The target is a NUDIX domain-containing protein from Bacillota.

Target sequence: MIRKSSALIINNNKMLVVKKKKNPTHYILPGGKIENSETPLDALKRELNEEINLNTVDNDFDFLGIFYTNSQFENSQLETYLFHLNNKKINGEIIIGREIGSYEWISLDDGQRSDLSSGITEFAIKEALKIGNKNDE

Starting nanobody, numbered sequentially: DVQLVESGGGLVQPGGSLRLSCAASESIDDDNPMAWYRQGPGEQRELVAVILPGNQIHYADSVKGRFTISRDNAKNMVYLLMSNLRPEDTAVYYCNRGPRPPWGQGTQVTVSS

Structure prediction before any mutation:
């Protein structure tokens, strides 16, 4: 079991995705593996600083849920703790870290793209849409 | 997998209180999440409350301020204290580490006058 923390970062009905230099075929959510001594939120804060130069605190996040996907390449189940970055505005351009090759703000209608990871297509877009629908109330 | 058995449900009037219990067949450590889910009639199962690794606690908006999740690792127990119950809280309640099989039988909570 590989445990990960990931962030939904949404601006103007678009979701932030990143592509690592080492694995340039698919976009993933910002985030990464939870190390042995980290809580899920500690791992996410560390990864957001490393990947997109974003400094965050616990109160910047809402927890959305735990999601399971299978990785054929790692021969392992992925357990993802998903958070929404709700209480922090993104002020300006994304400044990517050295392990990130590119980023994109994708439309929530883009779920059929072949270059999105299973996490994005299986749960992240769906969760982002729920947030938008709740705000339309 | 750890076997989880829910109990403590019942029929209660609006405004009432119940305490649900979840007994685990094995030791539950702080490195695993423990959560309560519920499923109302014709609805999808939804997260109610969770204790994440590191003892971070989150609640669904619909239950904040009314429900309290807690755990006792020495007794292999997780609890959900429900206060000020409303008819919309009527559901089968499940405990689990994450929203994946196997699910227990759950415990029915019915809030009705």
């Amino acid at each position: 079991m590989i445990r990960k923390s990931s962030a939904l970062i949404i601006n103007n009905n678009k979701m932030l995705v990143v592509k690592k230099k080492k694995n340039p075929t698919h976009y993933i959510l910002p985030g990464g593996k939870i190390e042995n001594s980290e809580t899920p939120l500690d791992a996410l804060k560390r990864e957001l600083n490393e990947e997109i130069n974003l400094n965050t605190v616990d109160n910047d996040f809402d927890f959305l849920g735990i999601f399971y996907t299978n990785s054929q390449f790692e021969n392992s189940q992925l357990e993802t703790y998903l958070f929404h970055l709700n209480n922090k505005k993104i002020n300006g351009e994304i400044i990517i870290g050295r392990e990130i090759g590119s980023y994109e703000w994708i439309s929530l209608d883009d779920g059929q793209r072949s270059d999105l990871s299973s996490g994005i297509t299986e749960f992240a877009i769906k969760e982002a849409l729920k947030i938008g629908n709740k705000n339309d109330e | 997998d750890v076997q989880l058995v829910e109990s403590g449900g019942g029929l209660v009037q609006p405004g009432g209180s119940l305490r649900l219990s979840c007994a685990a067949s094995e030791s539950i450590d702080d490195d695993n999440p423990m959560a309560w889910y519920r499923q109302g009639p014709g609805e999808q199962r939804e997260l109610v409350a969770v204790i994440l690794p590191g003892n971070q606690i989150h609640y669904a908006d619909s239950v904040k301020g009314r429900f309290t999740i807690s755990r006792d690792n020495a007794k292999n127990m997780v609890y959900l204290l429900m206060s000020n119950l409303r008819p919309e809280d009527t559901a089968v309640y499940y405990c689990n580490r994450g929203p994946r099989p196997p699910w227990g039988q759950g415990t029915q909570v019915t809030v009705s006058s």

All structures here are computed, and each outcome reflects a prediction about the interface rather than a measured affinity.

## Round 1: positions 33 and 98

P33→R/G98→R ranks far worse than the starting design. In the incumbent, CDR1's P33 rests against target I66 and Y81, while CDR3's G98 just grazes target Y68. The variant has no reliable docking position. Long, charged side chains may fit these sites poorly, but either change could be responsible.

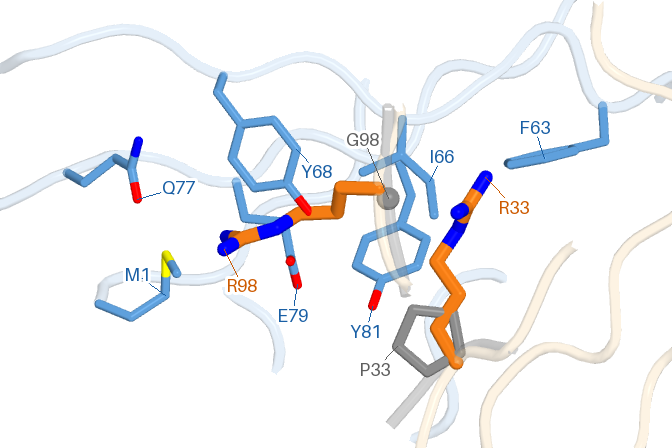
P33→R/G98→R is laid onto the earlier pose near target I66, Y68 and Y81, with old side chains gray, new ones orange and target residues blue. Throughout, dashed lines are the polar contacts of just the one model drawn; the text counts only contacts that most of the models share.

## Round 2: position 33

P33→G is expected to hurt badly, and the model cannot place the binder with confidence. Glycine removes the ring that meets target I66 and Y81 and loosens the backbone, so the cost could lie in packing, loop shape or both.

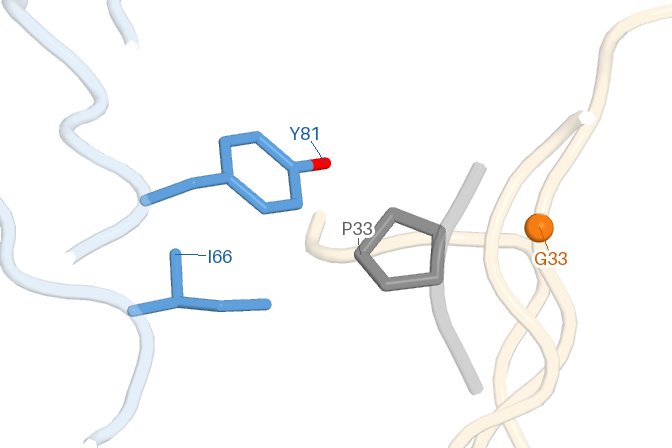
P33→G is shown beside target I66 and Y81.

## Round 3: position 53

With P53→A, the modelled interface deteriorates sharply. This CDR2 proline lies against target P40 and Y81, and alanine yields no convincing pose. Proline's rigid ring suits an aromatic neighbour, and a methyl group probably replaces neither its contact nor its hold on the loop.

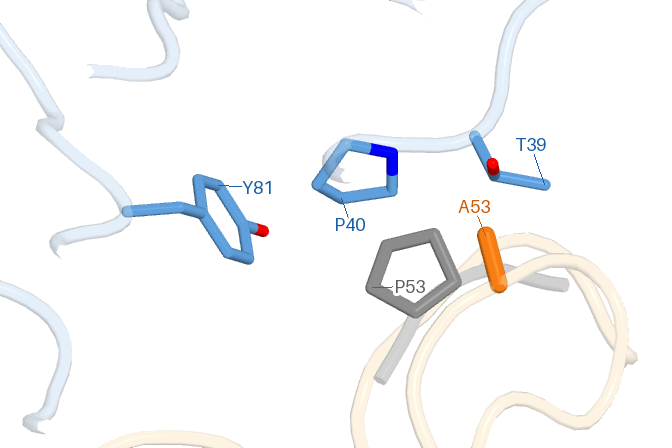
P53→A is shown with target T39, P40 and Y81.

## Round 4: positions 50 and 52

V50→I/L52→P is predicted to destabilize the complex severely. Both original CDR2 residues contact target F63, and L52 also reaches Y81 and F83. The variant's placement is uncertain. Proline may distort the backbone and uncover this aromatic patch, although the bulkier isoleucine could contribute too.

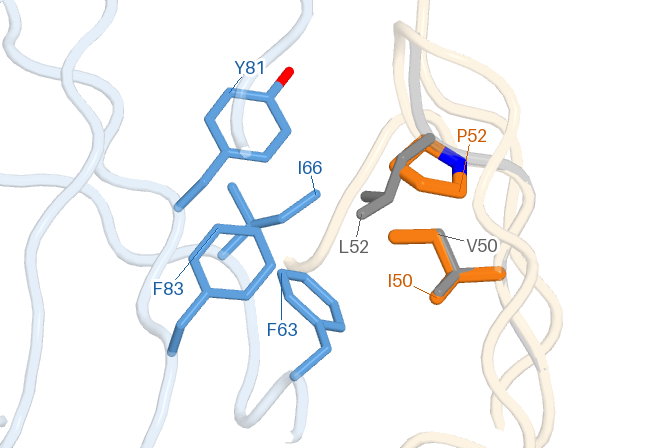
V50→I/L52→P is overlaid on the earlier pose by target F63, Y81 and F83.

## Round 5: positions 31 and 32

D31→Y/N32→D ranks worse. Both original CDR1 residues hydrogen-bond to target R3, D31 through a backbone bond. Afterwards Y31 only brushes R3, D32 has no persistent partner, and binder P99 loses target Y68. Losing the polar attachment to R3 plausibly explains the decline, and moving the acid one position along does not preserve it.

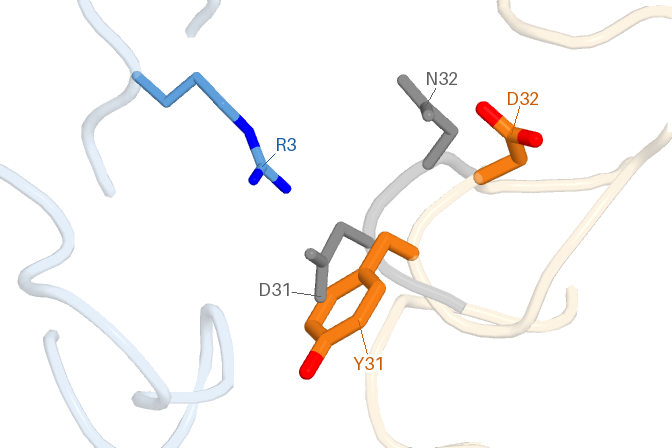
D31→Y/N32→D is shown next to target R3.

## Round 6: position 98

G98→L is predicted to impair binding greatly. Glycine makes only glancing contact with target Y68, yet leucine leaves the binder without a dependable pose. There may be no room for a side chain, or CDR3 may need a backbone conformation that favors glycine.

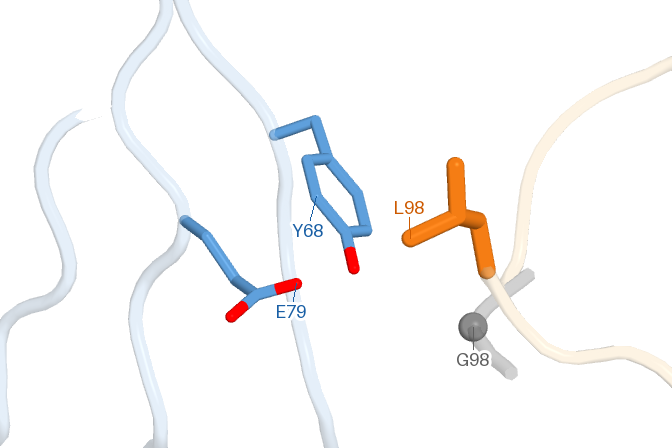
G98→L is shown near target Y68 and E79.

## Round 7: positions 53 and 98

The modelled interface deteriorates heavily with P53→L/G98→Y, and no clear binding mode emerges. The pair replaces the proline against target P40 and Y81 and puts a large ring where glycine skims target Y68. Both positions have already proved sensitive alone, so either could account for this.

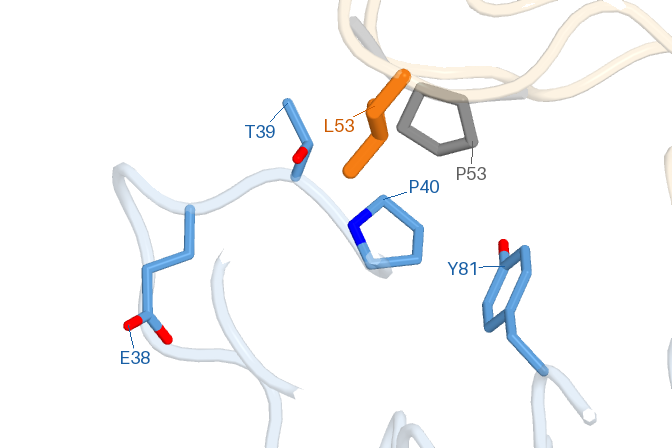
P53→L is superimposed on the earlier pose near target P40 and Y81.

## Round 8: positions 58 and 99

H58→F/P99→F ranks about level with the incumbent, which stays. In CDR2, F58 keeps histidine's contact with target F63 and adds D62 and F83. In CDR3, F99 scarcely reaches target I66 and Y68, which proline sits against. A gain at one site may cancel a loss at the other.

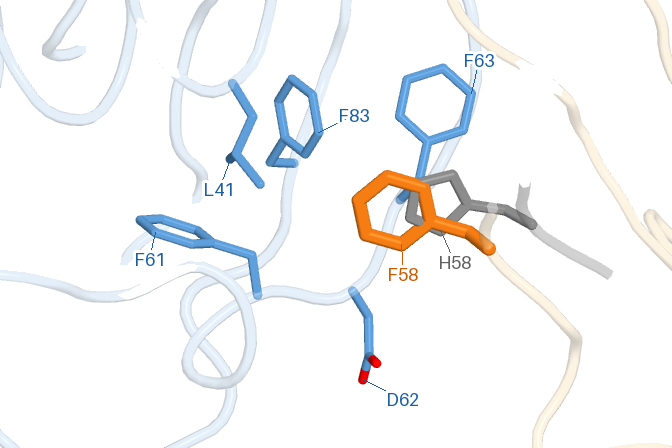
H58→F is shown among target D62, F63 and F83.

## Round 9: positions 32 and 97

N32→Q/R97→I is expected to hurt. The longer glutamine does not keep N32's hydrogen bond to target R3, and isoleucine gives up the light touch of CDR3's R97 on target I66 and Y68. Neither finds a lasting replacement. The missing hydrogen bond is a plausible cause, though it is not isolated.

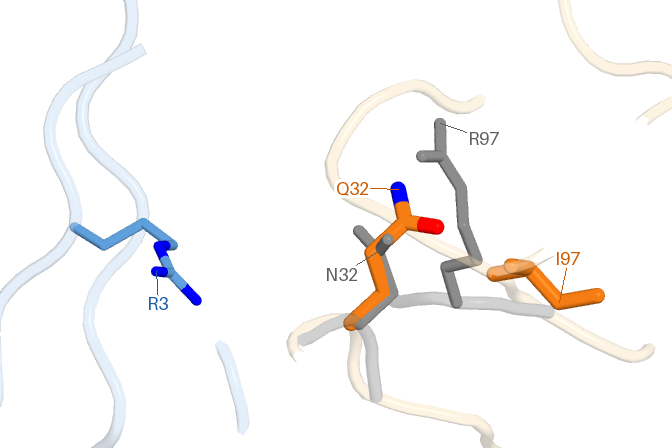
N32→Q/R97→I is shown with target R3.

## Round 10: positions 56 and 98

Q56→F/G98→M ranks much worse, with no trustworthy pose. CDR2's Q56 lies against target L41, a seemingly reasonable neighbour for phenylalanine. But the glycine beside target Y68 is again replaced, which may suffice to explain the result, so we learn little about F56.

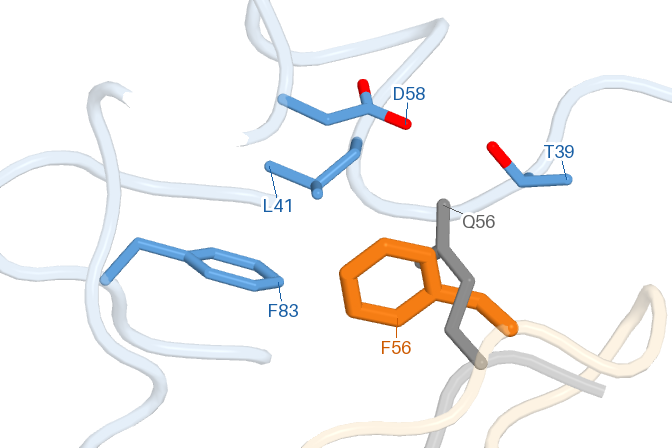
Q56→F is shown near target T39, L41 and F83.

## Round 11: position 99

P99→N is predicted to improve binding and becomes the incumbent. Proline's packing against target I66 and Y68 gives way to a hydrogen bond with the I66 backbone. Unlike proline, asparagine can donate hydrogen bonds, and this stretch of target strand apparently offers a polar partner despite its hydrophobic side chains.

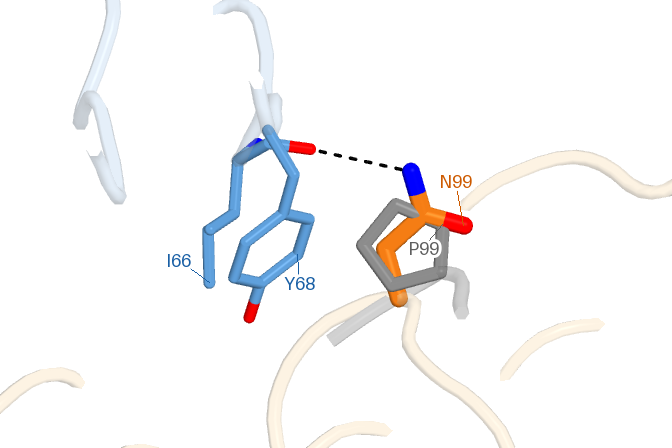
P99→N is shown beside target I66 and Y68.

## Round 12: positions 53 and 99

P53→F/N99→T is expected to hurt considerably. Threonine keeps the hydrogen bond to target I66's backbone. F53 retains target P40 and Y81 and adds R3, I34 and T39, but binder P33 loses Y81. Suspicion falls on the large ring, which may disturb neighbouring packing, though threonine is not cleared. Touching more of the target need not mean fitting better.

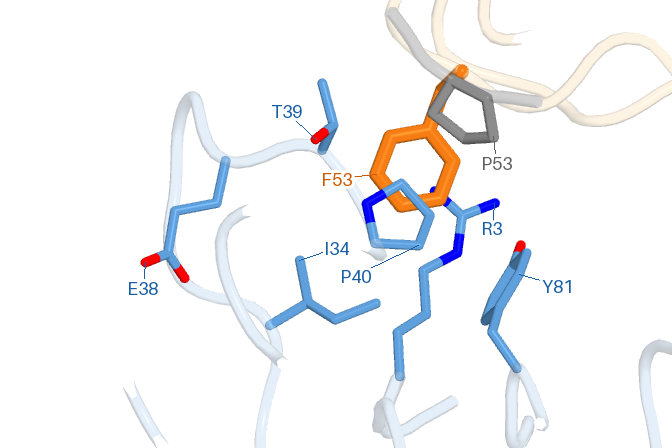
P53→F is shown among target R3, I34, T39, P40 and Y81.

## Round 13: positions 33 and 54

The modelled interface improves with P33→V/G54→L, and both changes carry forward. V33 keeps target Y81 but lets go of I66, which binder L52 picks up. In CDR2, G54 only grazes target T39, whereas leucine lies along the target loop at S37 and E38.

Elsewhere, binder D31 gains a salt bridge to target R3, and binder Q56 a hydrogen bond to target L41's backbone. The binder seems to settle more snugly, but neither change can take sole credit.

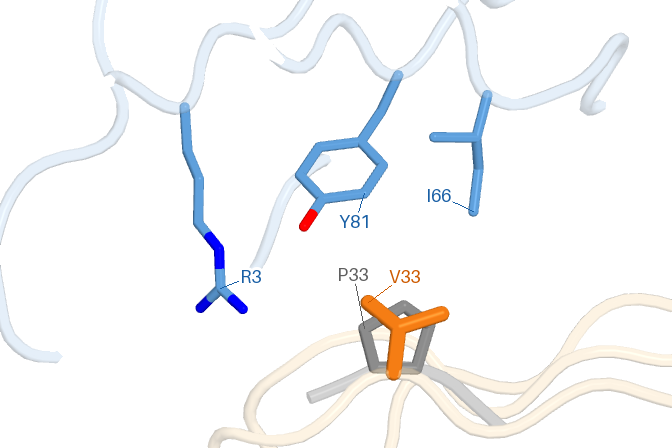
P33→V is shown with target R3, I66 and Y81.

## Round 14: positions 52 and 100

L52→W/R100→A is predicted to destabilize the complex greatly, leaving its arrangement unresolved. In the incumbent, L52 nestles among target P40, F63, I66 and Y81, and CDR3's R100 leans on target Y68. Tryptophan may overfill the first site, while alanine probably falls short of the second.

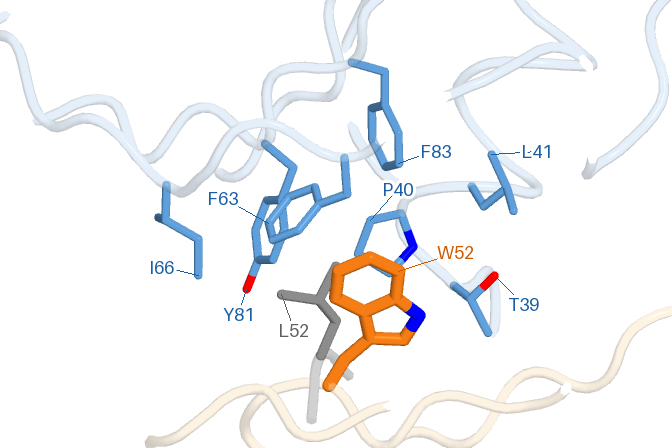
L52→W is shown among target P40, F63, I66 and Y81.

## Round 15: positions 52 and 54

L52→I/L54→G ranks far below the incumbent. I52 keeps target P40, F63 and Y81 but loses I66, which binder V33 now meets. G54 gives up target S37 and E38 for a faint touch on T39. Binder D31 also loses its hydrogen bond and salt bridge to target R3, and binder Q56 its hydrogen bond to target T39.

This partly reverses round 13 and suggests that L54 helps seat the binder, although isoleucine's different branching could matter too.

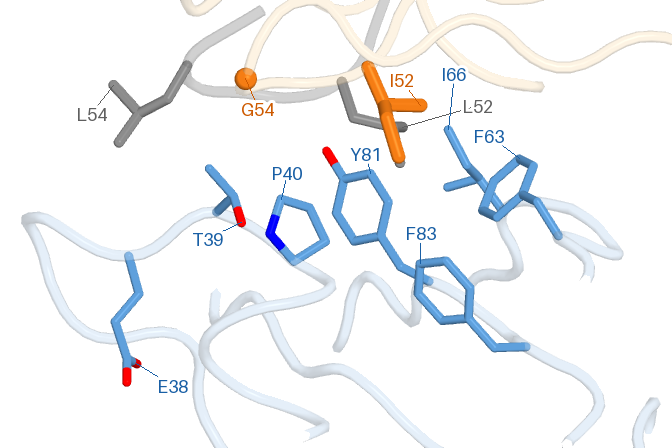
L52→I/L54→G is shown with target E38, T39, P40, F63, I66 and Y81.

## Round 16: positions 54 and 100

With L54→F/R100→I, the modelled interface deteriorates drastically and no firm pose remains. A rigid ring may follow target S37 and E38 less well than leucine, and isoleucine cannot mimic arginine's long, charged side chain against target Y68. The two effects cannot be separated.

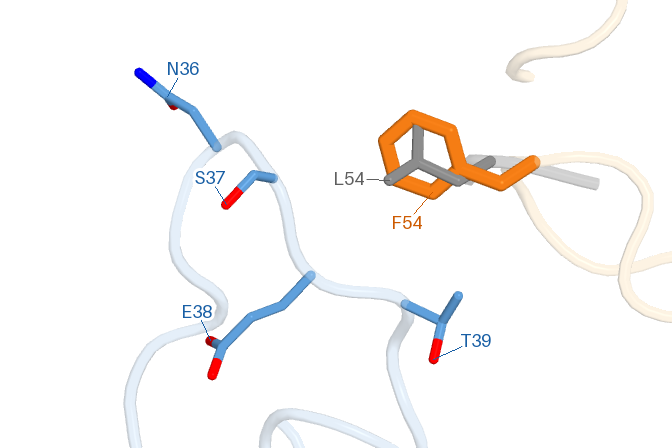
L54→F is shown along target N36, S37, E38 and T39.

## Round 17: positions 32 and 56

N32→D/Q56→E is expected to help and becomes the incumbent. E56 does what glutamine did, lying against target T39, P40 and L41 and hydrogen-bonding to T39 and the L41 backbone. Position 32 has no stable contact before or after, so unlike in round 5, there is no bond to lose. Binder H58 newly reaches target L41.

These contacts do not fully explain the gain. One possibility is that glutamate suits the start of the target's helix, where backbone amides favor negative charge.

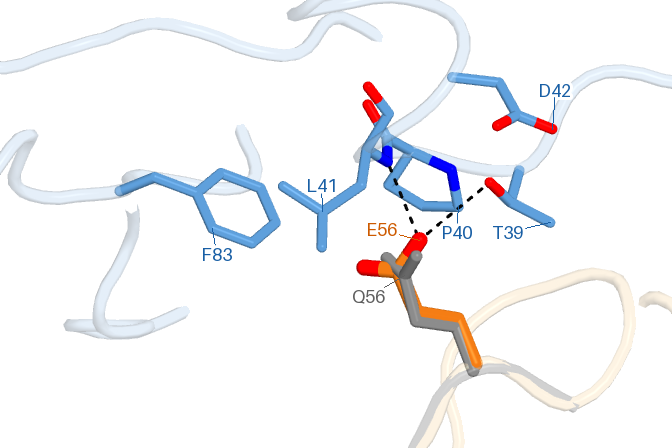
Q56→E is shown beside target T39, P40, L41 and D42.

## Round 18: positions 33 and 98

V33→L/G98→N is predicted to impair binding severely, and the binder cannot be placed reliably. In the incumbent, V33 contacts target Y81 and G98 makes a backbone hydrogen bond with target Y68. Leucine may crowd the first site, but even a modest polar side chain at 98 could upset the close approach of CDR3.

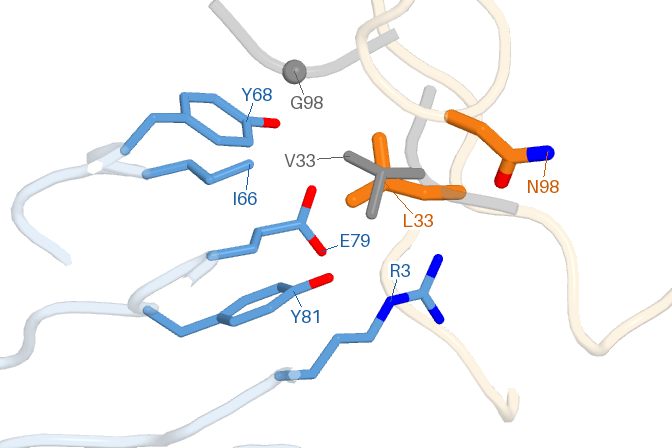
V33→L/G98→N is shown near target I66, Y68 and Y81.

## What the target asks of a binder

The best design comes from round 17 and ranks far better than the start, with a confidently modelled interface. It carries N32→D/P33→V/G54→L/Q56→E/P99→N.

Final sequence: DVQLVESGGGLVQPGGSLRLSCAASESIDDDDVMAWYRQGPGEQRELVAVILPLNEIHYADSVKGRFTISRDNAKNMVYLLMSNLRPEDTAVYYCNRGNRPPWGQGTQVTVSS

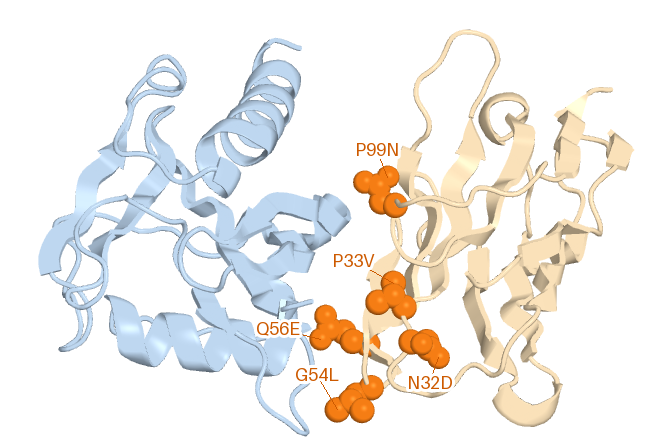
The final complex shows the target in pale blue and the binder in pale orange, with side chains that differ from the start as orange spheres.

The predictions favor a closely fitted hydrophobic centre over target P40, F63, I66, Y81 and F83. Binder V33, framework L47, V50, L52, P53 and H58 supply it, mostly with small or medium aliphatic side chains. Proline is preferred at 53 and leucine at 52, while 58 appears to accept either histidine or phenylalanine. Leucine at 54 extends the interface to target S37 and E38.

Around that centre, they favor well-placed polar groups: an acid at binder 31 for target R3, glutamate at 56 for target T39 and the L41 backbone, and asparagine at 99 for the target I66 backbone. Target Y68 is met by the backbone of binder G98 and the long side chain of R100. In the framework, K64 forms a salt bridge with target D62, while binder D61 sits near that same acid, a possible repulsion left untested.

Above all, the predictions argue against replacing binder G98 or P53, or stripping position 33 down to glycine. Large aromatics at 52 or 54 and shorter side chains at 100 also look unfavorable, though that evidence comes only from paired changes.